# A minibinder against pantothenate synthetase

The starting design is a 64-residue minibinder with two helices and a C-terminal tail, modelled against bacterial pantothenate synthetase. All structures here are computed, and each change in binding reflects a prediction model's assessment of the interface, not a measurement.

Target: MRIFKEIQSIQNWCKEQKVQGRKIGLVPTMGYLHEGHLELVREARKHCDIVVVSIFVNPTQFGVGEDFEVYPRDFQRDSSLLEREQVDAIFAPTAGEMYLPDFSSWVEVTGEITAKLCGASRPGHFRGVTTVCTKLFNICLPDLAFFGQKDAQQAMVLEKMVRDLNFPLQIIRVPIVREADGLAMSSRNVYLDAEDRKQALVLNQALEQAEKAIRDGERDAGRIKQLLQEIIGSSPRAEIDYAEIYDAYDLADIQQIDRKVLMALAVKFGKTRLIDNRLVEV

Starting binder: MTEEEKMLEGIKEDAQDKAYDIMHDLRERGGDKYTEEDFEKIFNYWYNFFYEAYKKGIFFFDNR

The binder's first helix sets acidic side chains against target R122 and R188, then runs past target Y32 and Y191. Its second helix rests on the target's F62 to Y71 stretch, and its tail reaches into a pocket lined by target P28, V129 and F147. Each variant mutates the incumbent, the best design so far, and is compared with it.

## The first helix

D14N/L26S changes binder D14, which forms a salt bridge with target R122 and a hydrogen bond with H125, and binder L26, which packs on target P72. The variant ranks worse. Asparagine keeps the hydrogen bond but loses the salt bridge, and serine hardly reaches the proline. Either loss could be responsible.

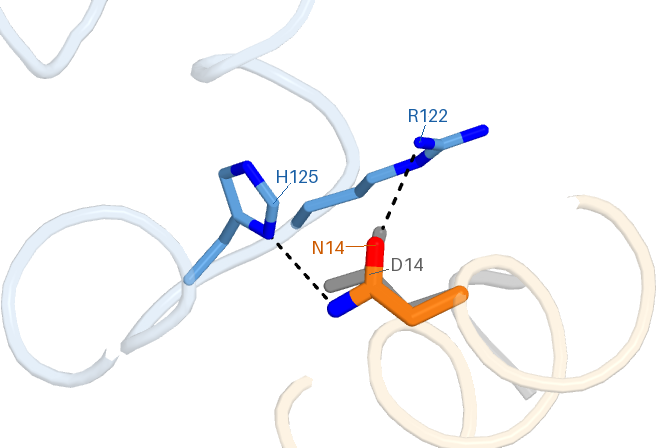
D14N beside target R122 and H125, with the old side chain gray, the new one orange and target residues blue. Here and below, any dashes link polar atoms that lie close in one sampled model; the discussion ignores those that don't recur across predictions.

## The tail in its pocket

F61Y adds a hydroxyl to a binder ring enclosed by target P28, V129, C133, F147, Q154 and L158. It is predicted to diminish binding. Tyrosine keeps that packing and hydrogen-bonds to target Q154, but binder D62 loses its backbone bond to the same glutamine. A polar group may fit poorly in this largely nonpolar pocket.

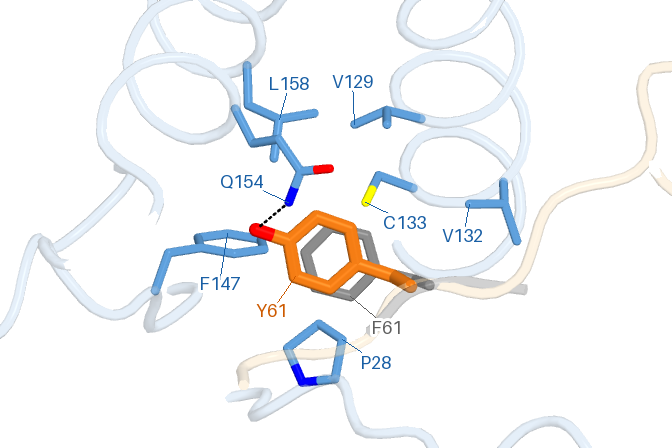
F61Y among target P28, V129, F147 and Q154.

E28I/F61I alters the same pocket residue along with binder E28, which lies on target V190. The ranking is essentially unchanged, and the incumbent stays. Binder I28 adds contact with target Y191. I61 gives up target F147, Q154 and L158 but gains V132 and a backbone hydrogen bond to M30. The pocket seems to accept a smaller hydrophobe, although one mutation could be offsetting the other.

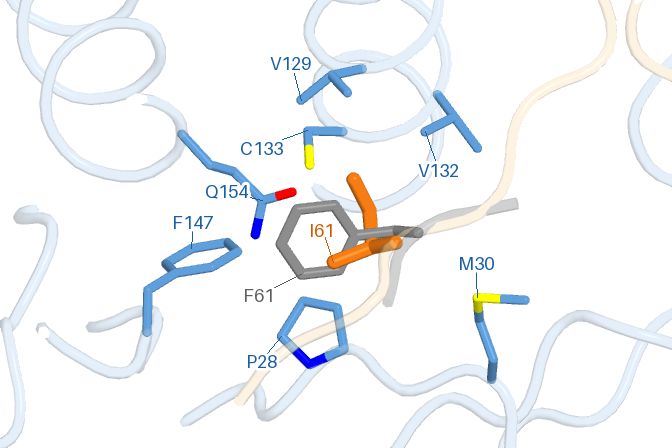
F61I with target P28, M30, V129 and V132.

D62F replaces a binder aspartate that packs on target M30 and bonds through its backbone to Q154. The variant ranks far worse. The model cannot place the binder with confidence, so no new contacts can be read. A bulky ring may simply not fit here.

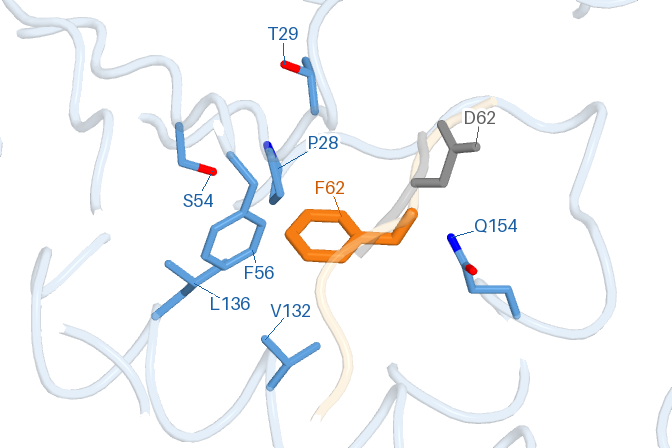
D62F with target P28, T29, F56 and Q154.

## Helix and tail surfaces

Y20R exchanges the binder tyrosine that lies against target K271. It underperforms in silico. The arginine finds no lasting partner, plausibly because a positive charge is a poor neighbor for lysine, whose hydrocarbon stem can rest against a ring.

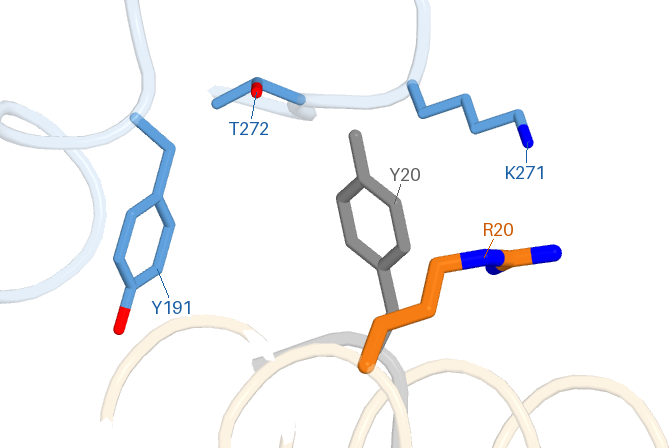
Y20R near target Y191, K271 and T272.

F60S removes a ring from the binder's tail that contacts target M30, F56, V57 and A95. Predicted binding falls sharply, and no reliable pose emerges. Serine is probably too small and polar to cover this hydrophobic patch.

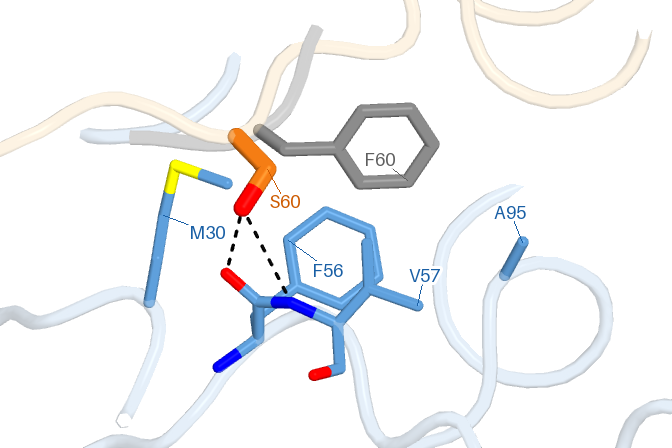
F60S with target M30, F56, V57 and A95.

D25H changes a binder aspartate that packs on target Y32 and P72 and hydrogen-bonds to Y191. This variant ranks better and becomes the incumbent. Histidine stays on target Y32 and hydrogen-bonds to D74 instead of Y191. Replacing a negative charge with a hydrogen-bond donor near that acidic residue may explain the gain.

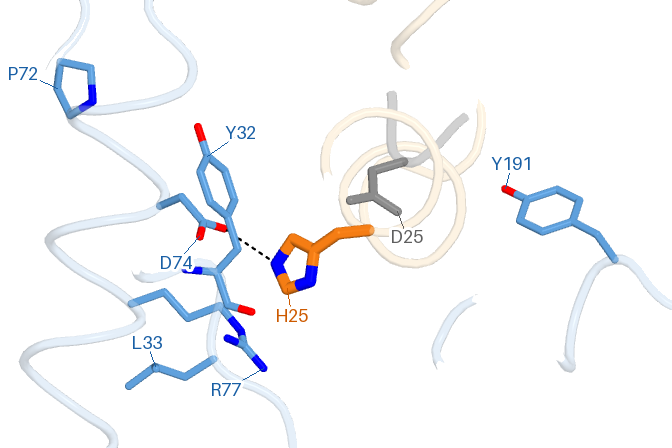
D25H among target Y32, D74 and Y191.

## The second helix and its neighbors

Y45F/F61D, built on the D25H design, changes binder Y45, which now only grazes target P59, F62 and G63, and binder F61 in the pocket. It underperforms by a wide margin in silico. F45 packs on target F62 and V64. D61 hydrogen-bonds to target S54 and the T29 backbone, but abandons hydrophobic partners including V129, F147 and L158. Burying a charge is a likely cost, though this pair alone cannot establish it.

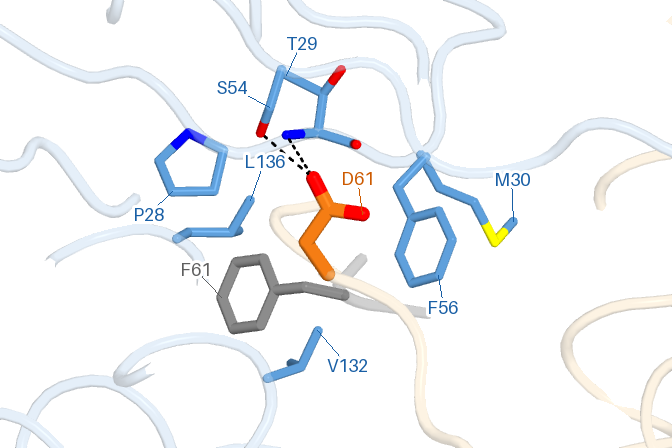
F61D with target P28, T29, S54 and L136.

Y45F by itself removes only the hydroxyl from that lightly engaged tyrosine. The variant ranks level with the incumbent and is not kept. The ring packs on target P59, V64 and F68, so the hydroxyl appears dispensable. This points to F61D as the cause of the preceding drop.

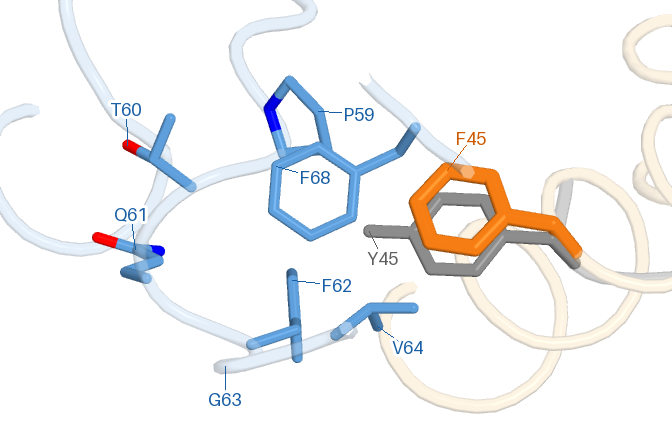
Y45F beside target P59, V64 and F68.

K6L/Y45R replaces the same tyrosine and binder K6, which just brushes target P123. Predicted binding holds steady, and neither mutation is retained. L6 remains at the margin, while R45 lies on target F68. Both positions seem tolerant, perhaps because neither original side chain is closely engaged.

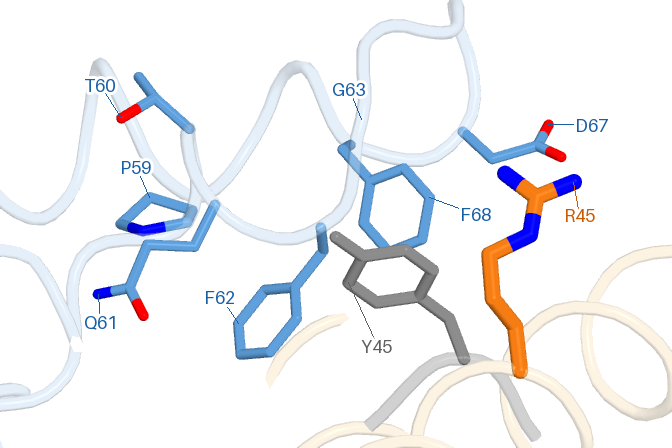
Y45R near target P59, F62 and F68.

I42V shortens a binder residue that has no stable target contact in the incumbent. Its ranking is about the same, so the incumbent stands. Valine touches target F68, while binder F49 loses target V57 and P59. The second helix may be trading one set of contacts for a comparable one.

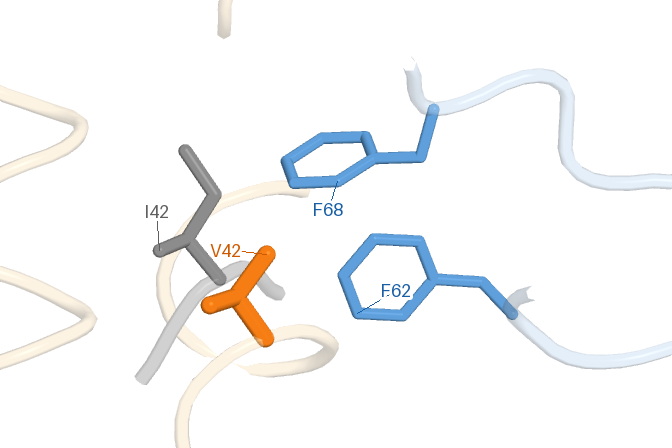
I42V with target F62 and F68.

R29Y/Y45F pairs the hydroxyl removal with a change at binder R29, which packs against target R77 despite their like charges. The pair is predicted to boost binding and joins D25H in the incumbent. Y29 keeps the contact with target R77, and F45 packs on P59 and G65. Relief of charge repulsion is a plausible reason, since Y45F alone made no difference. R29Y is not tested alone, however, so the gain may require both.

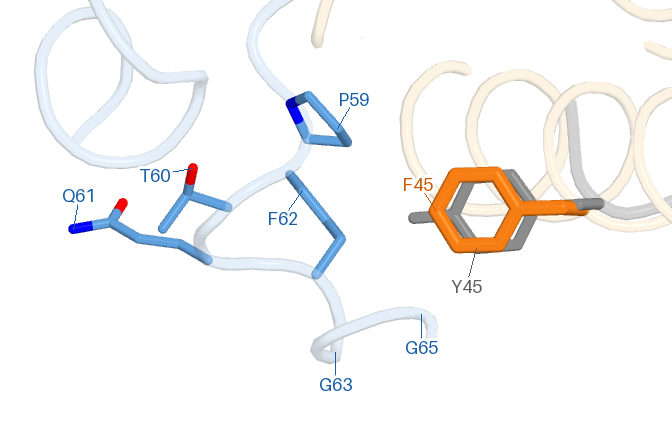
Y45F beside target P59, F62 and G65.

## Charged contacts and the tail

D17E/R64Q lengthens binder D17, a salt-bridge partner of target R122, and neutralizes binder R64, which pairs with target D151 but sits near R188. The variant ranks worse. E17 reaches both target arginines, yet binder E13 loses its bridge to R122. Q64 trades the D151 bridge for a hydrogen bond to target H34. The lost pairings may outweigh the new ones, but the mutations cannot be judged separately.

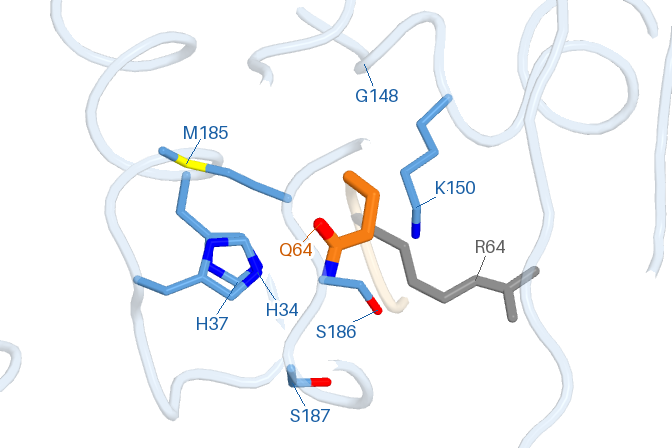
R64Q near target H34, H37 and K150.

F59Y modifies a binder residue that packs on target H125, G128 and V129 and bonds through its backbone to Y99. It underperforms in silico. Tyrosine loses the V129 and Y99 contacts, and binder D14 lets go of target H125. The hydroxyl may crowd a site shared by the tail and first helix.

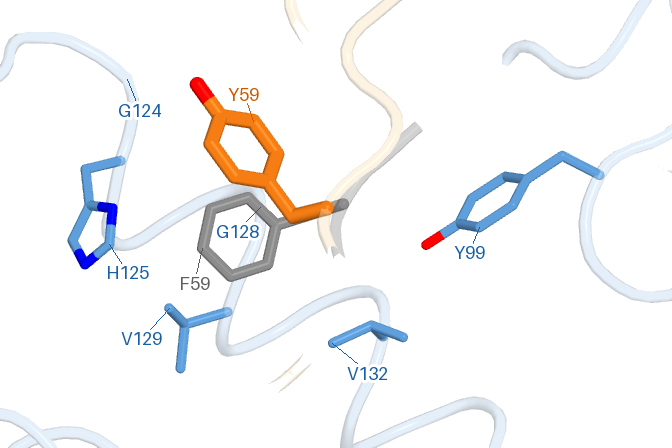
F59Y among target Y99, H125, G128 and V129.

D17E/F59Y combines that tyrosine with the longer acid, changing the binder's contacts at target H125 and R122. Predicted binding is again diminished relative to the incumbent. E17 pairs with target R188 in place of R122, and the losses seen with F59Y alone recur. The tyrosine could account for the decline, and D17E does not rescue it.

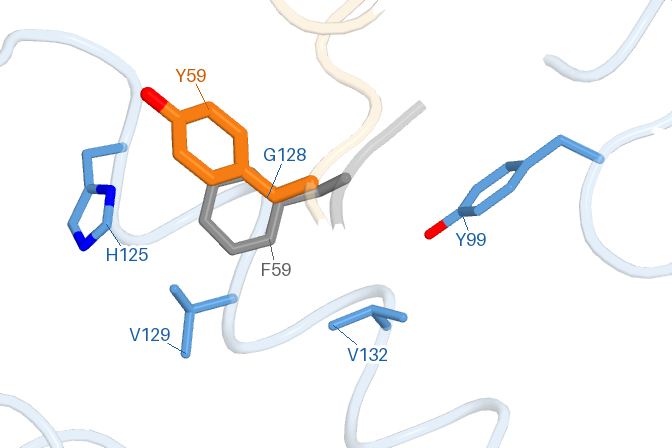
F59Y with target H125, G128 and V129.

## What the target asks of a binder

The best design carries D25H/R29Y/Y45F and ranks far better than the start, with a confidently predicted interface.

Final binder: MTEEEKMLEGIKEDAQDKAYDIMHHLREYGGDKYTEEDFEKIFNFWYNFFYEAYKKGIFFFDNR

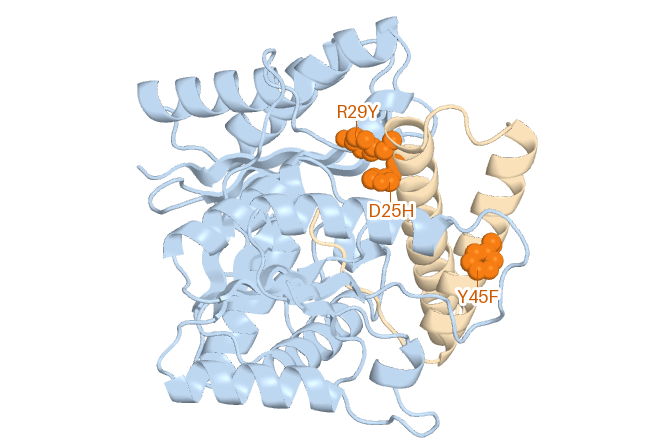
The final complex, with the target pale blue, the binder pale orange and side chains that differ from the start as orange spheres.

The predictions favor a tail with phenylalanine at binder positions 59 and 60, a nonpolar side chain at 61, and aspartate over a bulky ring at 62. They argue against a hydroxyl on ring 59 or 61, a small polar residue at 60 and a charge at 61.

Along the first helix, they favor keeping the acids facing target R122, and R64 in the tail facing target D151, although these are changed only in paired mutations. They prefer tyrosine to arginine at binder position 20 and histidine at 25, beside target D74. An uncharged ring at 29, against target R77, is favored in company with F45. Binder positions 6, 42 and 45 appear more forgiving, while positive charge facing target K271 or R77 looks best avoided.